# Side-chain recognition between a nanobody and a DUF4279 protein

The starting design is a nanobody modelled against a DUF4279 domain-containing protein from Burkholderiales.

Target sequence: MQERRDVYAYFWVEGYFVSHADISARLGLTPSSTRSLGEQGRYGAPARANGWELLSPLARGEGLLQDYLDSLLDLLESRAAAVRELASDYSAGINCVGYYHGANPGLHLSRRLIARLAALNLPVDFDLYNYGHDRTA

Starting nanobody: EVQLVESGGGLVQPGGSLRLSCAASGFTFSDYHMSWVRQAPGKGLEWIGNINDLGSTIYNPSLKSLVTISRDNSKNTLYLQMNSLRAEDTATYYCARLDRGPHGNNYWGQGTTVTVSS

Co-folded model of the target and the binder:
């Protein structure tokens, strides 16, 4: 049995009427993906809003959630004014996703990390899924 | 669990006004940015505007003078006031919860239909 994890994080902006390119230009960043209002999703209802997202520079894999957040924040803090403006004008935040096999991983956010998130006016969501220990050890 | 239910649609004369409501349940309404979108028959979805958790709004520039979005957090209700309605405003109107960008859950209601006709 091996404890495994598969983790990533991304910054997102949603609910804007301007082009995806306008969001990119305001941030000075190239998105990892975009999605247009009305674009058909894999499982049904069309997208409810324009969306823009940027994956953490730390590649998806076996890192700790806080490392993915730190890496993403390092990038976003170089654009802090634009990030705060977009979060106020539209909707913006960070989502962290983790898939785990084994014990529950726990989550630790240092005081410094919490302060960095608050300074950017960003909520954070966590989508964490533990498939447990019932796989072969 | 998350439910959004639009109401207030119906038939209205050109030049008239209408106020749509969206009743929210199953989540802490006051924590979320909300949005209105519409879809005219045979057309794509059109964004109307957003209201953030603090009550600040931003609108589609082409509709800005015709609509007002408001919220009443004590009633878990989002509102869309529409004025000076024209036949082209005939559409199904949806409220949506803005949540986590392109990968977020696609929470919106079933819609309420507004028909602008004599």
């Amino acid at each position: 049995m091996q404890e495994r994890r598969d983790v990533y994080a991304y910054f997102w902006v949603e609910g804007y009427f301007v082009s995806h390119a306008d969001i990119s230009a305001r941030l000075g960043l190239t998105p990892s993906s975009t999605r247009s209002l009305g674009e058909q999703g894999r499982y049904g209802a069309p997208a409810r809003a324009n969306g823009w997202e940027l994956l953490s520079p730390l590649a998806r894999g076996e890192g700790l959630l806080q490392d993915y957040l730190d890496s993403l924040l390092d990038l976003l803090e170089s654009r802090a004014a634009a990030v705060r403006e977009l979060a106020s004008d539209y909707s913006a935040g960070i989502n962290c996703v983790g898939y785990y096999h084994g014990a529950n991983p726990g989550l630790h956010l240092s005081r410094r990390l919490i302060a960095r998130l608050a300074a950017l006016n960003l909520p954070v969501d966590f989508d964490l899924y533990n498939y447990g220990h019932d796989r072969t050890a | 669990e998350v439910q959004l239910v639009e109401s207030g649609g119906g038939l209205v004369q050109p030049g008239g006004s209408l106020r749509l409501s969206c009743a929210a349940s199953g989540f802490t309404f006051s924590d979320y940015h909300m949005s209105w979108v519409r879809q005219a028959p045979g057309k794509g979805l059109e964004w109307i505007g957003n209201i953030n958790d603090l009550g600040s709004t931003i609108y589609n520039p082409s509709l800005k003078s015709l609509v007002t979005i408001s919220r009443d957090n004590s009633k878990n209700t989002l509102y869309l006031q529409m004025n000076s309605l024209r036949a082209e405003d005939t559409a199904t109107y949806y409220c949506a919860r803005l949540d986590r960008g392109p990968h977020g859950n696609n929470y919106w209601g079933q819609g309420t239909t507004v028909t602008v006709s004599s």

All structures and outcomes here are computed, and none is experimentally confirmed. Numbering is sequential along each chain, and residues belong to the binder unless marked as the target's.

His33 in CDR1 and Asn50 in CDR2 hydrogen-bond to the target backbone at Tyr90 and Gly15, respectively. In CDR3, Arg100 lies against target Trp12 and forms a salt bridge with target Asp127. The framework also participates: Trp47 and Pro61 meet target Phe17, and Trp108 meets target Arg48.

Each variant is built on the baseline, the best design so far, and its mutations carry forward only if it ranks higher.

## p.Tyr107Ser

Tyr107 in CDR3 grazes target Arg48. Applied to this binder, p.Tyr107Ser is predicted to be neutral for binding. Serine makes no steady contact, suggesting that the ring contributes little.

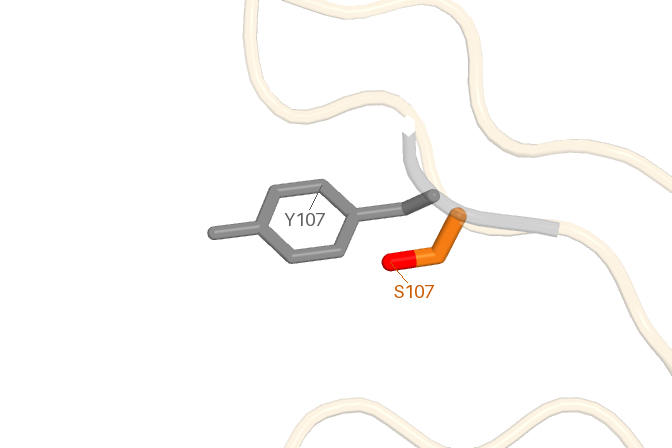
Close-up of p.Tyr107Ser, with the old side chain gray and the new orange; target residues, blue elsewhere, are too distant to appear. Each close-up shows one of several predicted models, with close polar atoms joined by dashes; only those that persist from model to model count as bonds in the text.

## p.Arg97Ile

Arg97 in CDR3 has no steady target contact. After p.Arg97Ile, predicted binding improves, and this variant becomes the baseline. Isoleucine also lacks a partner, but neighbouring Leu98 now reaches target Gly15, so the benefit may be indirect.

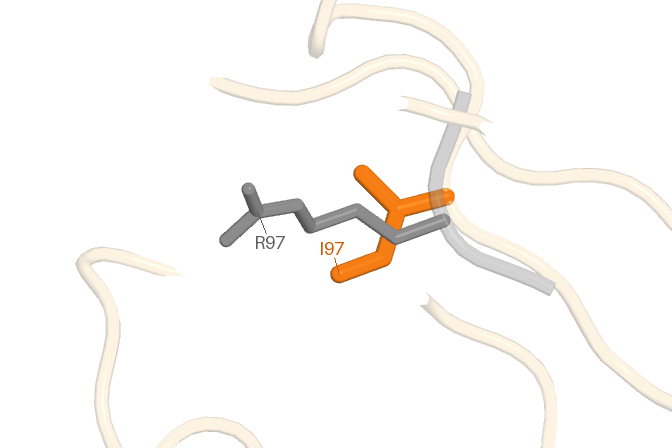
Close-up of p.Arg97Ile, with no target residue in range.

## p.Ile58Lys

Ile58 in CDR2 rests against target Phe17, Asp89 and Tyr90. Following p.Ile58Lys, modelled binding is essentially unaltered. Lysine keeps the latter two contacts, so touching target Phe17 from here appears dispensable.

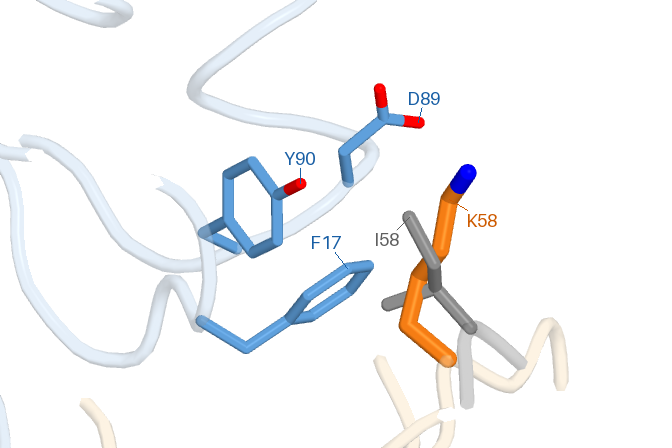
p.Ile58Lys beside target Phe17, Asp89 and Tyr90.

## p.Ile58Leu, p.Pro102Leu and p.Asn105Pro

Ile58 changes alongside two CDR3 residues: Pro102, which contacts target Asn95, and Asn105, whose backbone hydrogen-bonds to target Arg48. The combination is predicted to be highly detrimental to binding. No reliable pose emerges. Proline at 105 removes a backbone NH and could distort the loop, but its effect is not isolated.

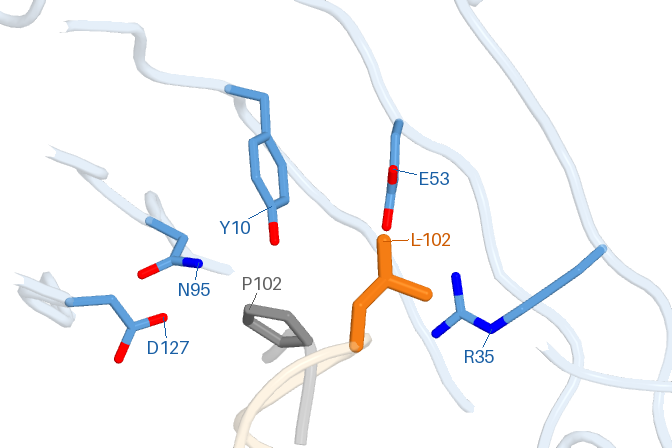
p.Pro102Leu with target Tyr10, Arg35, Glu53, Asn95 and Asp127.

## p.Asn52Gln, p.Pro102Gln and p.His103Met

Asn52 in CDR2 hydrogen-bonds to the backbone of target Ser88, Pro102 meets target Asn95, and His103 brushes target Asp127. After these mutations, predicted binding deteriorates sharply. The binder cannot be placed with confidence, so contacts cannot identify the cause.

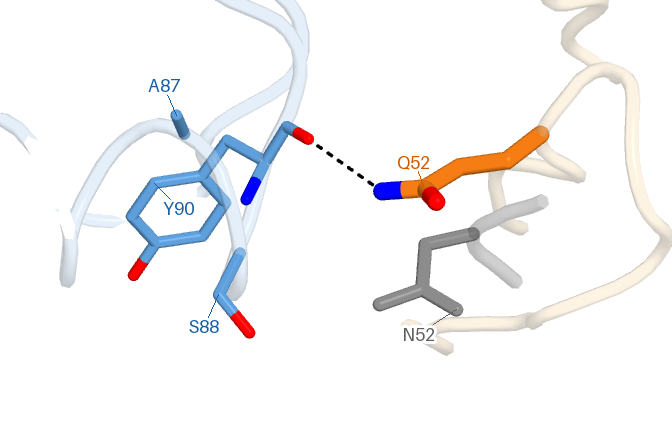
p.Asn52Gln beside target Ala87, Ser88 and Tyr90.

## p.Asn50Thr

Asn50 hydrogen-bonds to the backbone of target Gly15. Following p.Asn50Thr, computed binding is greatly reduced, with no dependable pose. Threonine, shorter and branched near the backbone, may neither reach that partner nor compensate through packing.

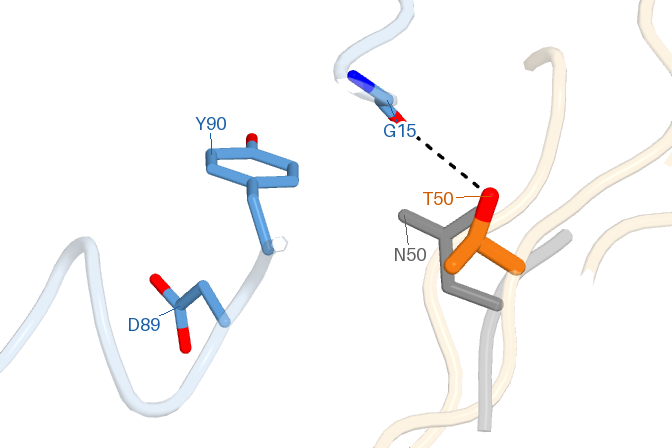
p.Asn50Thr beside target Gly15, Asp89 and Tyr90.

## p.Ile58Lys, p.Pro102Leu and p.Asn105Asp

Ile58 lies against target Phe17, Asp89 and Tyr90, while Pro102 and Asn105 engage target Asn95 and Arg48. Together, these mutations are predicted to be detrimental to binding. Lys58 forms a salt bridge with target Asp89, but Leu102 loses contact and Asp105 only skims target Arg48. Since Lys58 alone is neutral, the CDR3 changes are the likelier cause.

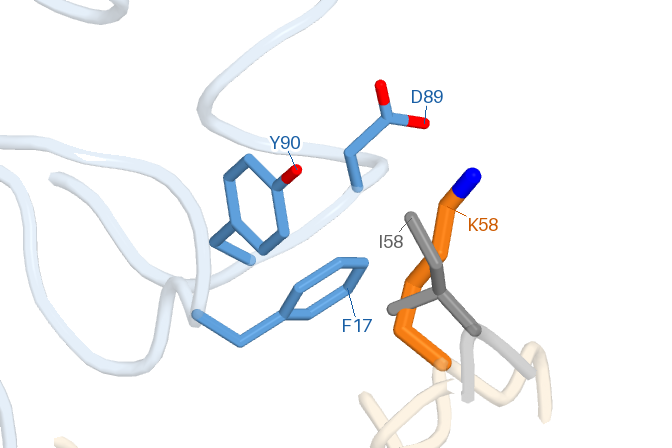
p.Ile58Lys with target Phe17, Asp89 and Tyr90.

## p.His33Phe

His33 hydrogen-bonds to the backbone of target Tyr90. After p.His33Phe, modelled binding deteriorates. Phenylalanine lies against target Tyr90 and Ser91, but in this setting its packing apparently does not repay the lost bond.

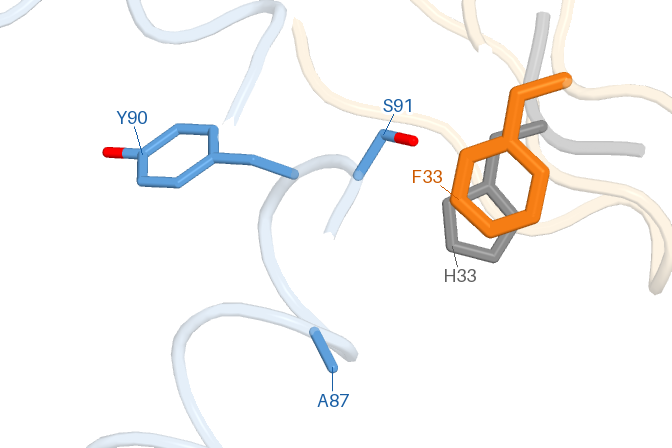
p.His33Phe beside target Ala87, Tyr90 and Ser91.

## p.Ile58Met, p.Asn106Pro and p.Tyr107Asp

Ile58 changes together with Asn106 and Tyr107, which both graze target Arg48. Following these mutations, predicted binding is about the same. Methionine preserves the contacts of isoleucine, Pro106 has no steady partner, and Asp107 remains peripheral, so little seems gained or lost.

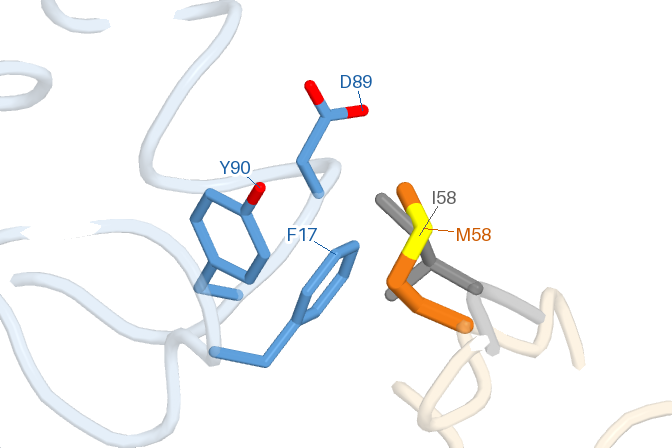
p.Ile58Met beside target Phe17, Asp89 and Tyr90.

## p.His33Phe and p.Ile58Lys

His33 and Ile58 both engage target Tyr90, by hydrogen bonding and packing respectively. This pair of mutations is predicted to weaken binding. Phe33 again trades its bond for packing, and a salt bridge from Lys58 to target Asp89 appears insufficient to compensate.

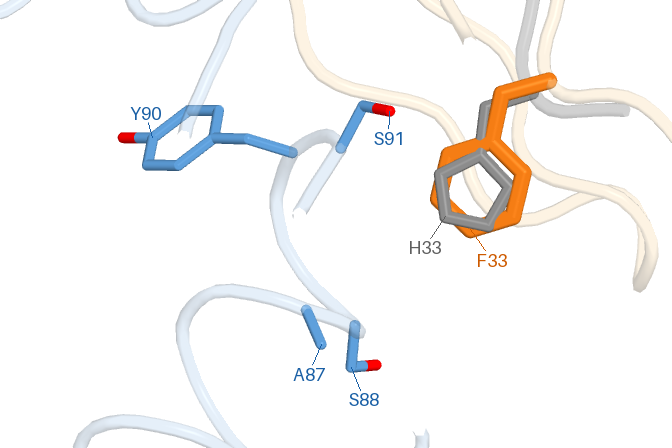
p.His33Phe with target Ala87, Ser88, Tyr90 and Ser91.

## p.Asp99Phe

Asp99 in CDR3 hydrogen-bonds to target Ser91. After p.Asp99Phe, computed binding deteriorates. Phenylalanine loses that bond, although it contacts target Trp12 and Asp125 and its backbone bonds to target Glu14 and Arg48. The added contacts do not explain the decline; a bulky ring may suit these largely polar surroundings poorly.

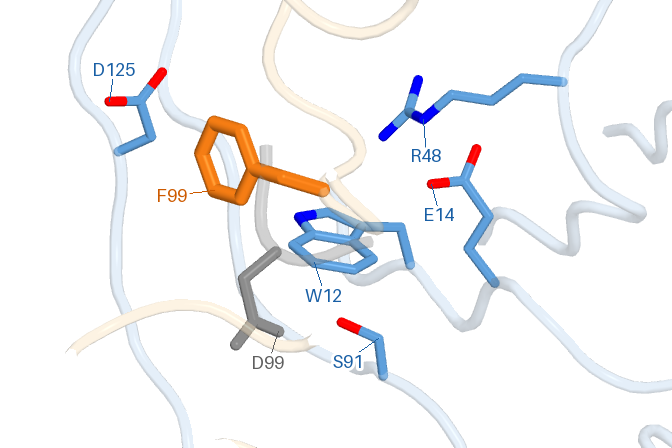
p.Asp99Phe among target Trp12, Glu14, Arg48, Ser91 and Asp125.

## p.Asn50Trp, p.Asn52Glu and p.Leu98Thr

Asn50 and Asn52 bond to the target backbone at Gly15 and Ser88, and Leu98 contacts target Gly15 and Ser91. Following these mutations, predicted binding is greatly reduced. No trustworthy pose results. Crowding by tryptophan, lost amide donors and diminished packing could each contribute.

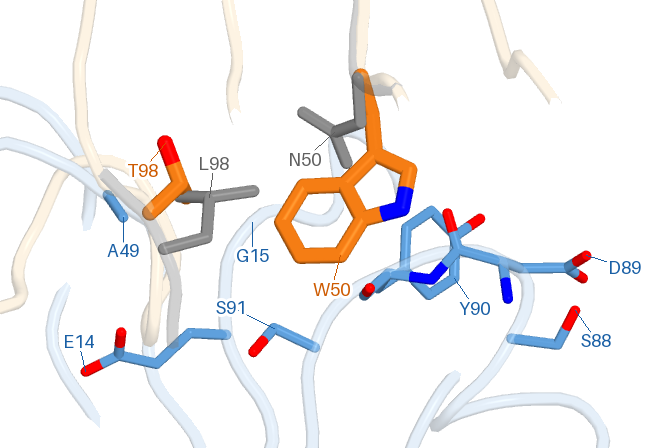
p.Asn50Trp and p.Leu98Thr, overlaid on the baseline pose, near target Gly15, Tyr90 and Ser91.

## p.His33Phe, p.Ile58Asn and p.Asp99Gly

His33 and Asp99 hydrogen-bond to target Tyr90 and Ser91, while Ile58 rests on target Phe17, Asp89 and Tyr90. Applied together, these mutations are predicted to be highly beneficial for binding, and all enter the baseline.

The pose shifts. Phe33 lies against target Ser88, Tyr90 and Ser91, while Asn58 and Gly99 make only glancing contact. Leu98 gains a backbone-to-backbone hydrogen bond with target Gly15, and Asn50 switches to the backbone of target Asp89. Phe33 alone is unfavorable, so its companions appear to matter. Glycine may let CDR3 settle by removing bulk and negative charge near target Glu14, though no variant isolates it.

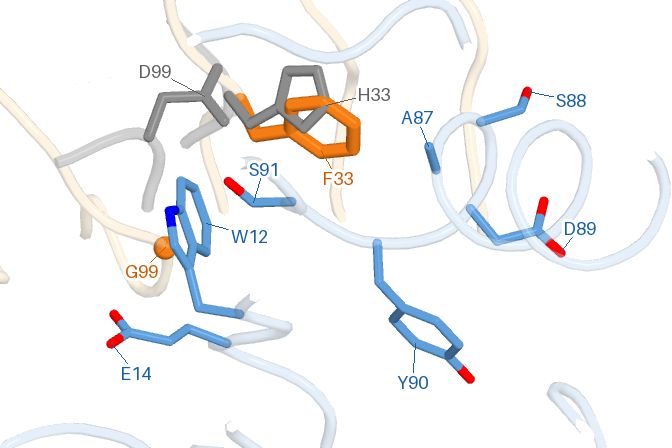
p.His33Phe and p.Asp99Gly near target Glu14, Ser88, Tyr90 and Ser91.

## p.Asn50Thr and p.Asn52Gln

Asn50 and Asn52 now bond to the target backbone at Asp89 and Ser88. After both mutations, modelled binding deteriorates sharply. Both bonds give way to faint contact, Phe33 loses some packing, and Leu98 loses its backbone bond. Side-chain geometry seems to matter more here than polarity alone.

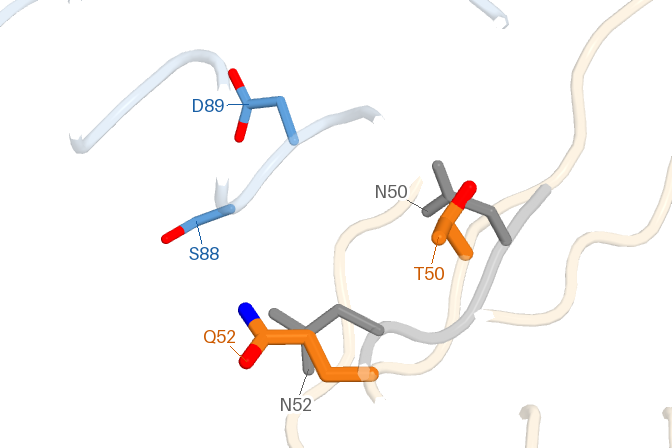
p.Asn50Thr and p.Asn52Gln beside target Ser88 and Asp89.

## p.Asn58Tyr, p.Gly99His and p.Asn106Trp

Asn58 and Gly99 touch the target lightly, whereas Asn106 now hydrogen-bonds to target Glu14 and Arg48 and contacts target Ala49. Following these mutations, predicted binding is greatly reduced. The pose is uncertain, but the larger rings may crowd the interface.

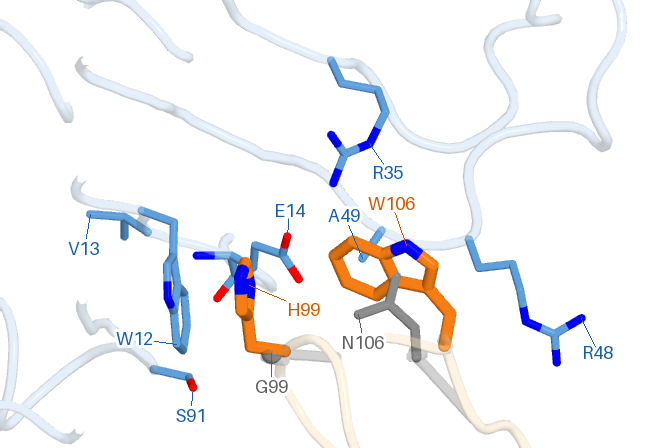
p.Gly99His and p.Asn106Trp, overlaid on the baseline pose, near target Trp12, Glu14, Arg48 and Ala49.

## p.Leu98Asp, p.Arg100Gly and p.Asn106Ser

Leu98 contacts target Gly15 and Phe17, Arg100 spans target Tyr10, Trp12, Glu14 and Asn95, and Asn106 links target Glu14 and Arg48. These mutations are predicted to be highly detrimental to binding. In a shifted pose, Asp98 pairs with target Arg48 but approaches the like charge of target Glu14. Gly100 and Ser106 hydrogen-bond to target Asp125 and Arg48, respectively. Repulsion and the loss of arginine's broad contact plausibly outweigh these interactions.

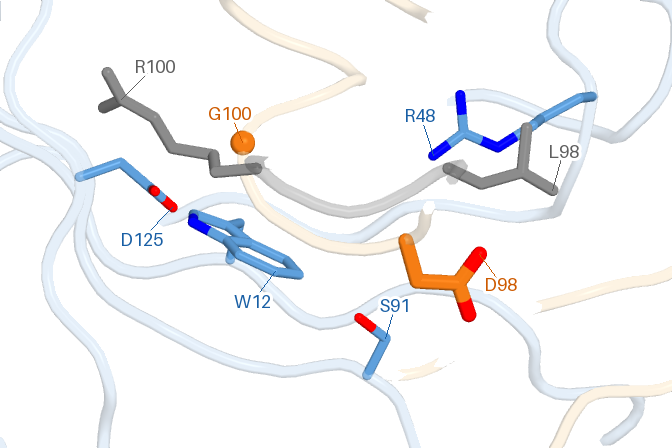
p.Arg100Gly and p.Leu98Asp, with the baseline overlaid on the new pose, near target Trp12, Arg48, Ser91 and Asp125.

## p.Asn50Leu and p.Tyr107Ser

Asn50 bonds to the backbone of target Asp89, and Tyr107 grazes target Arg48. After these mutations, predicted binding improves, and both join the baseline.

The pose shifts again. Leu50 lies against target Gly15 and Tyr90, Ser107 meets target Arg48, and Asn60 and Pro61 reach target Phe17. Nonpolar packing can apparently replace the hydrogen bond at position 50. The earlier neutrality of Ser107 points toward leucine, but that comparison involves a different baseline.

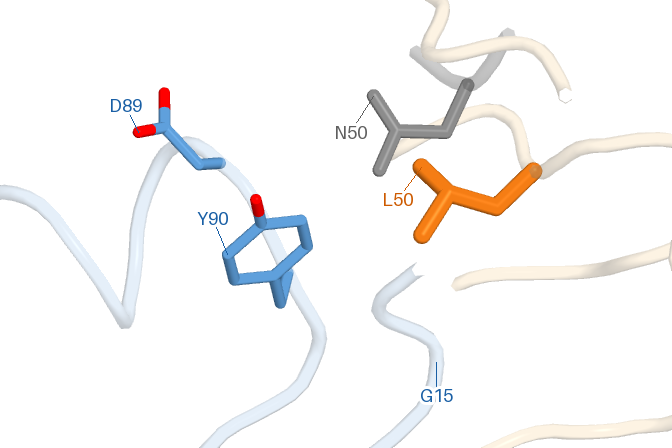
p.Asn50Leu beside target Gly15, Asp89 and Tyr90.

## p.Gly99Phe

The Gly99 backbone hydrogen-bonds to target Glu14 and Arg48. Following p.Gly99Phe, computed binding is reduced. Phenylalanine reaches target Asp125 but loses the bond to target Arg48, while Arg100 loses its bond to target Tyr10. The ring probably disturbs the fit of the loop.

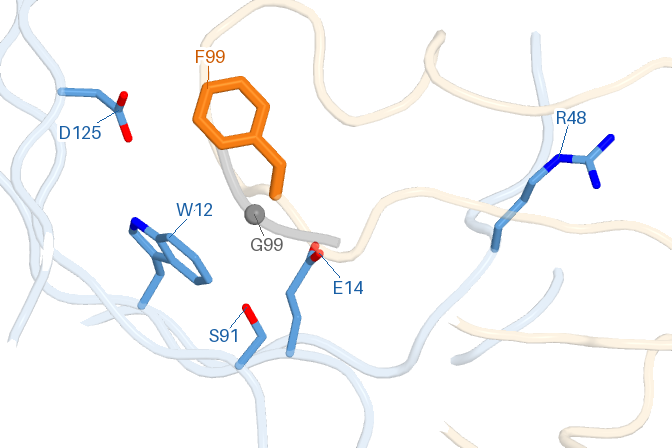
p.Gly99Phe among target Trp12, Glu14, Arg48, Ser91 and Asp125.

## The resulting design and the target's preferences

The best design carries p.His33Phe, p.Asn50Leu, p.Ile58Asn, p.Arg97Ile, p.Asp99Gly and p.Tyr107Ser. Its interface is confidently modelled, and it is predicted to bind far better than the start.

Final sequence: EVQLVESGGGLVQPGGSLRLSCAASGFTFSDYFMSWVRQAPGKGLEWIGLINDLGSTNYNPSLKSLVTISRDNSKNTLYLQMNSLRAEDTATYYCAILGRGPHGNNSWGQGTTVTVSS

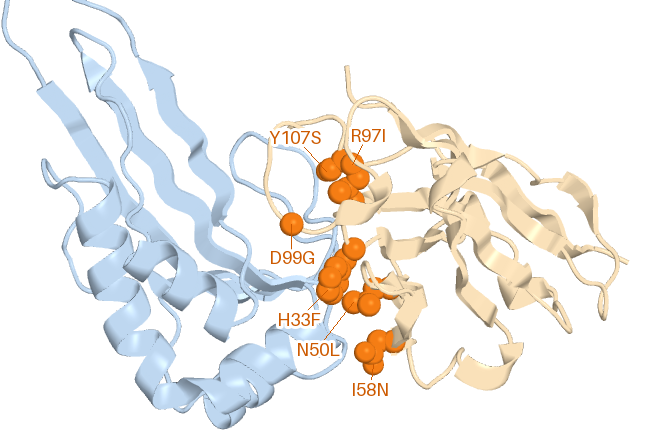
The final complex, with the target pale blue, the binder pale orange and side chains that differ from the start as orange spheres.

The predictions favor a CDR3 that fits closely against the target's strands. Leu98 supplies nonpolar packing, and Gly99 offers its backbone to target Glu14 and Arg48. The long, cationic Arg100 lies on target Trp12 and pairs with target Glu14 and Glu53. At position 97, isoleucine is preferred to arginine.

Against the target's loops, the favored surface is largely hydrophobic: Leu50 at target Gly15 and Tyr90, framework Trp47 and Pro61 at target Phe17, and Trp108 at target Arg48. Phe33 is favored only in the company of Asn58 and Gly99. Asparagine is best retained at 52, although it is replaced only in combinations, while positions 58 and 107 tolerate varied chemistry.

The predictions argue against threonine at 50, rings at 99 and, less certainly, an acid at 98 or replacement of Arg100 or Pro102. An added salt bridge to target Asp89 is not expected to make up for lost fit elsewhere.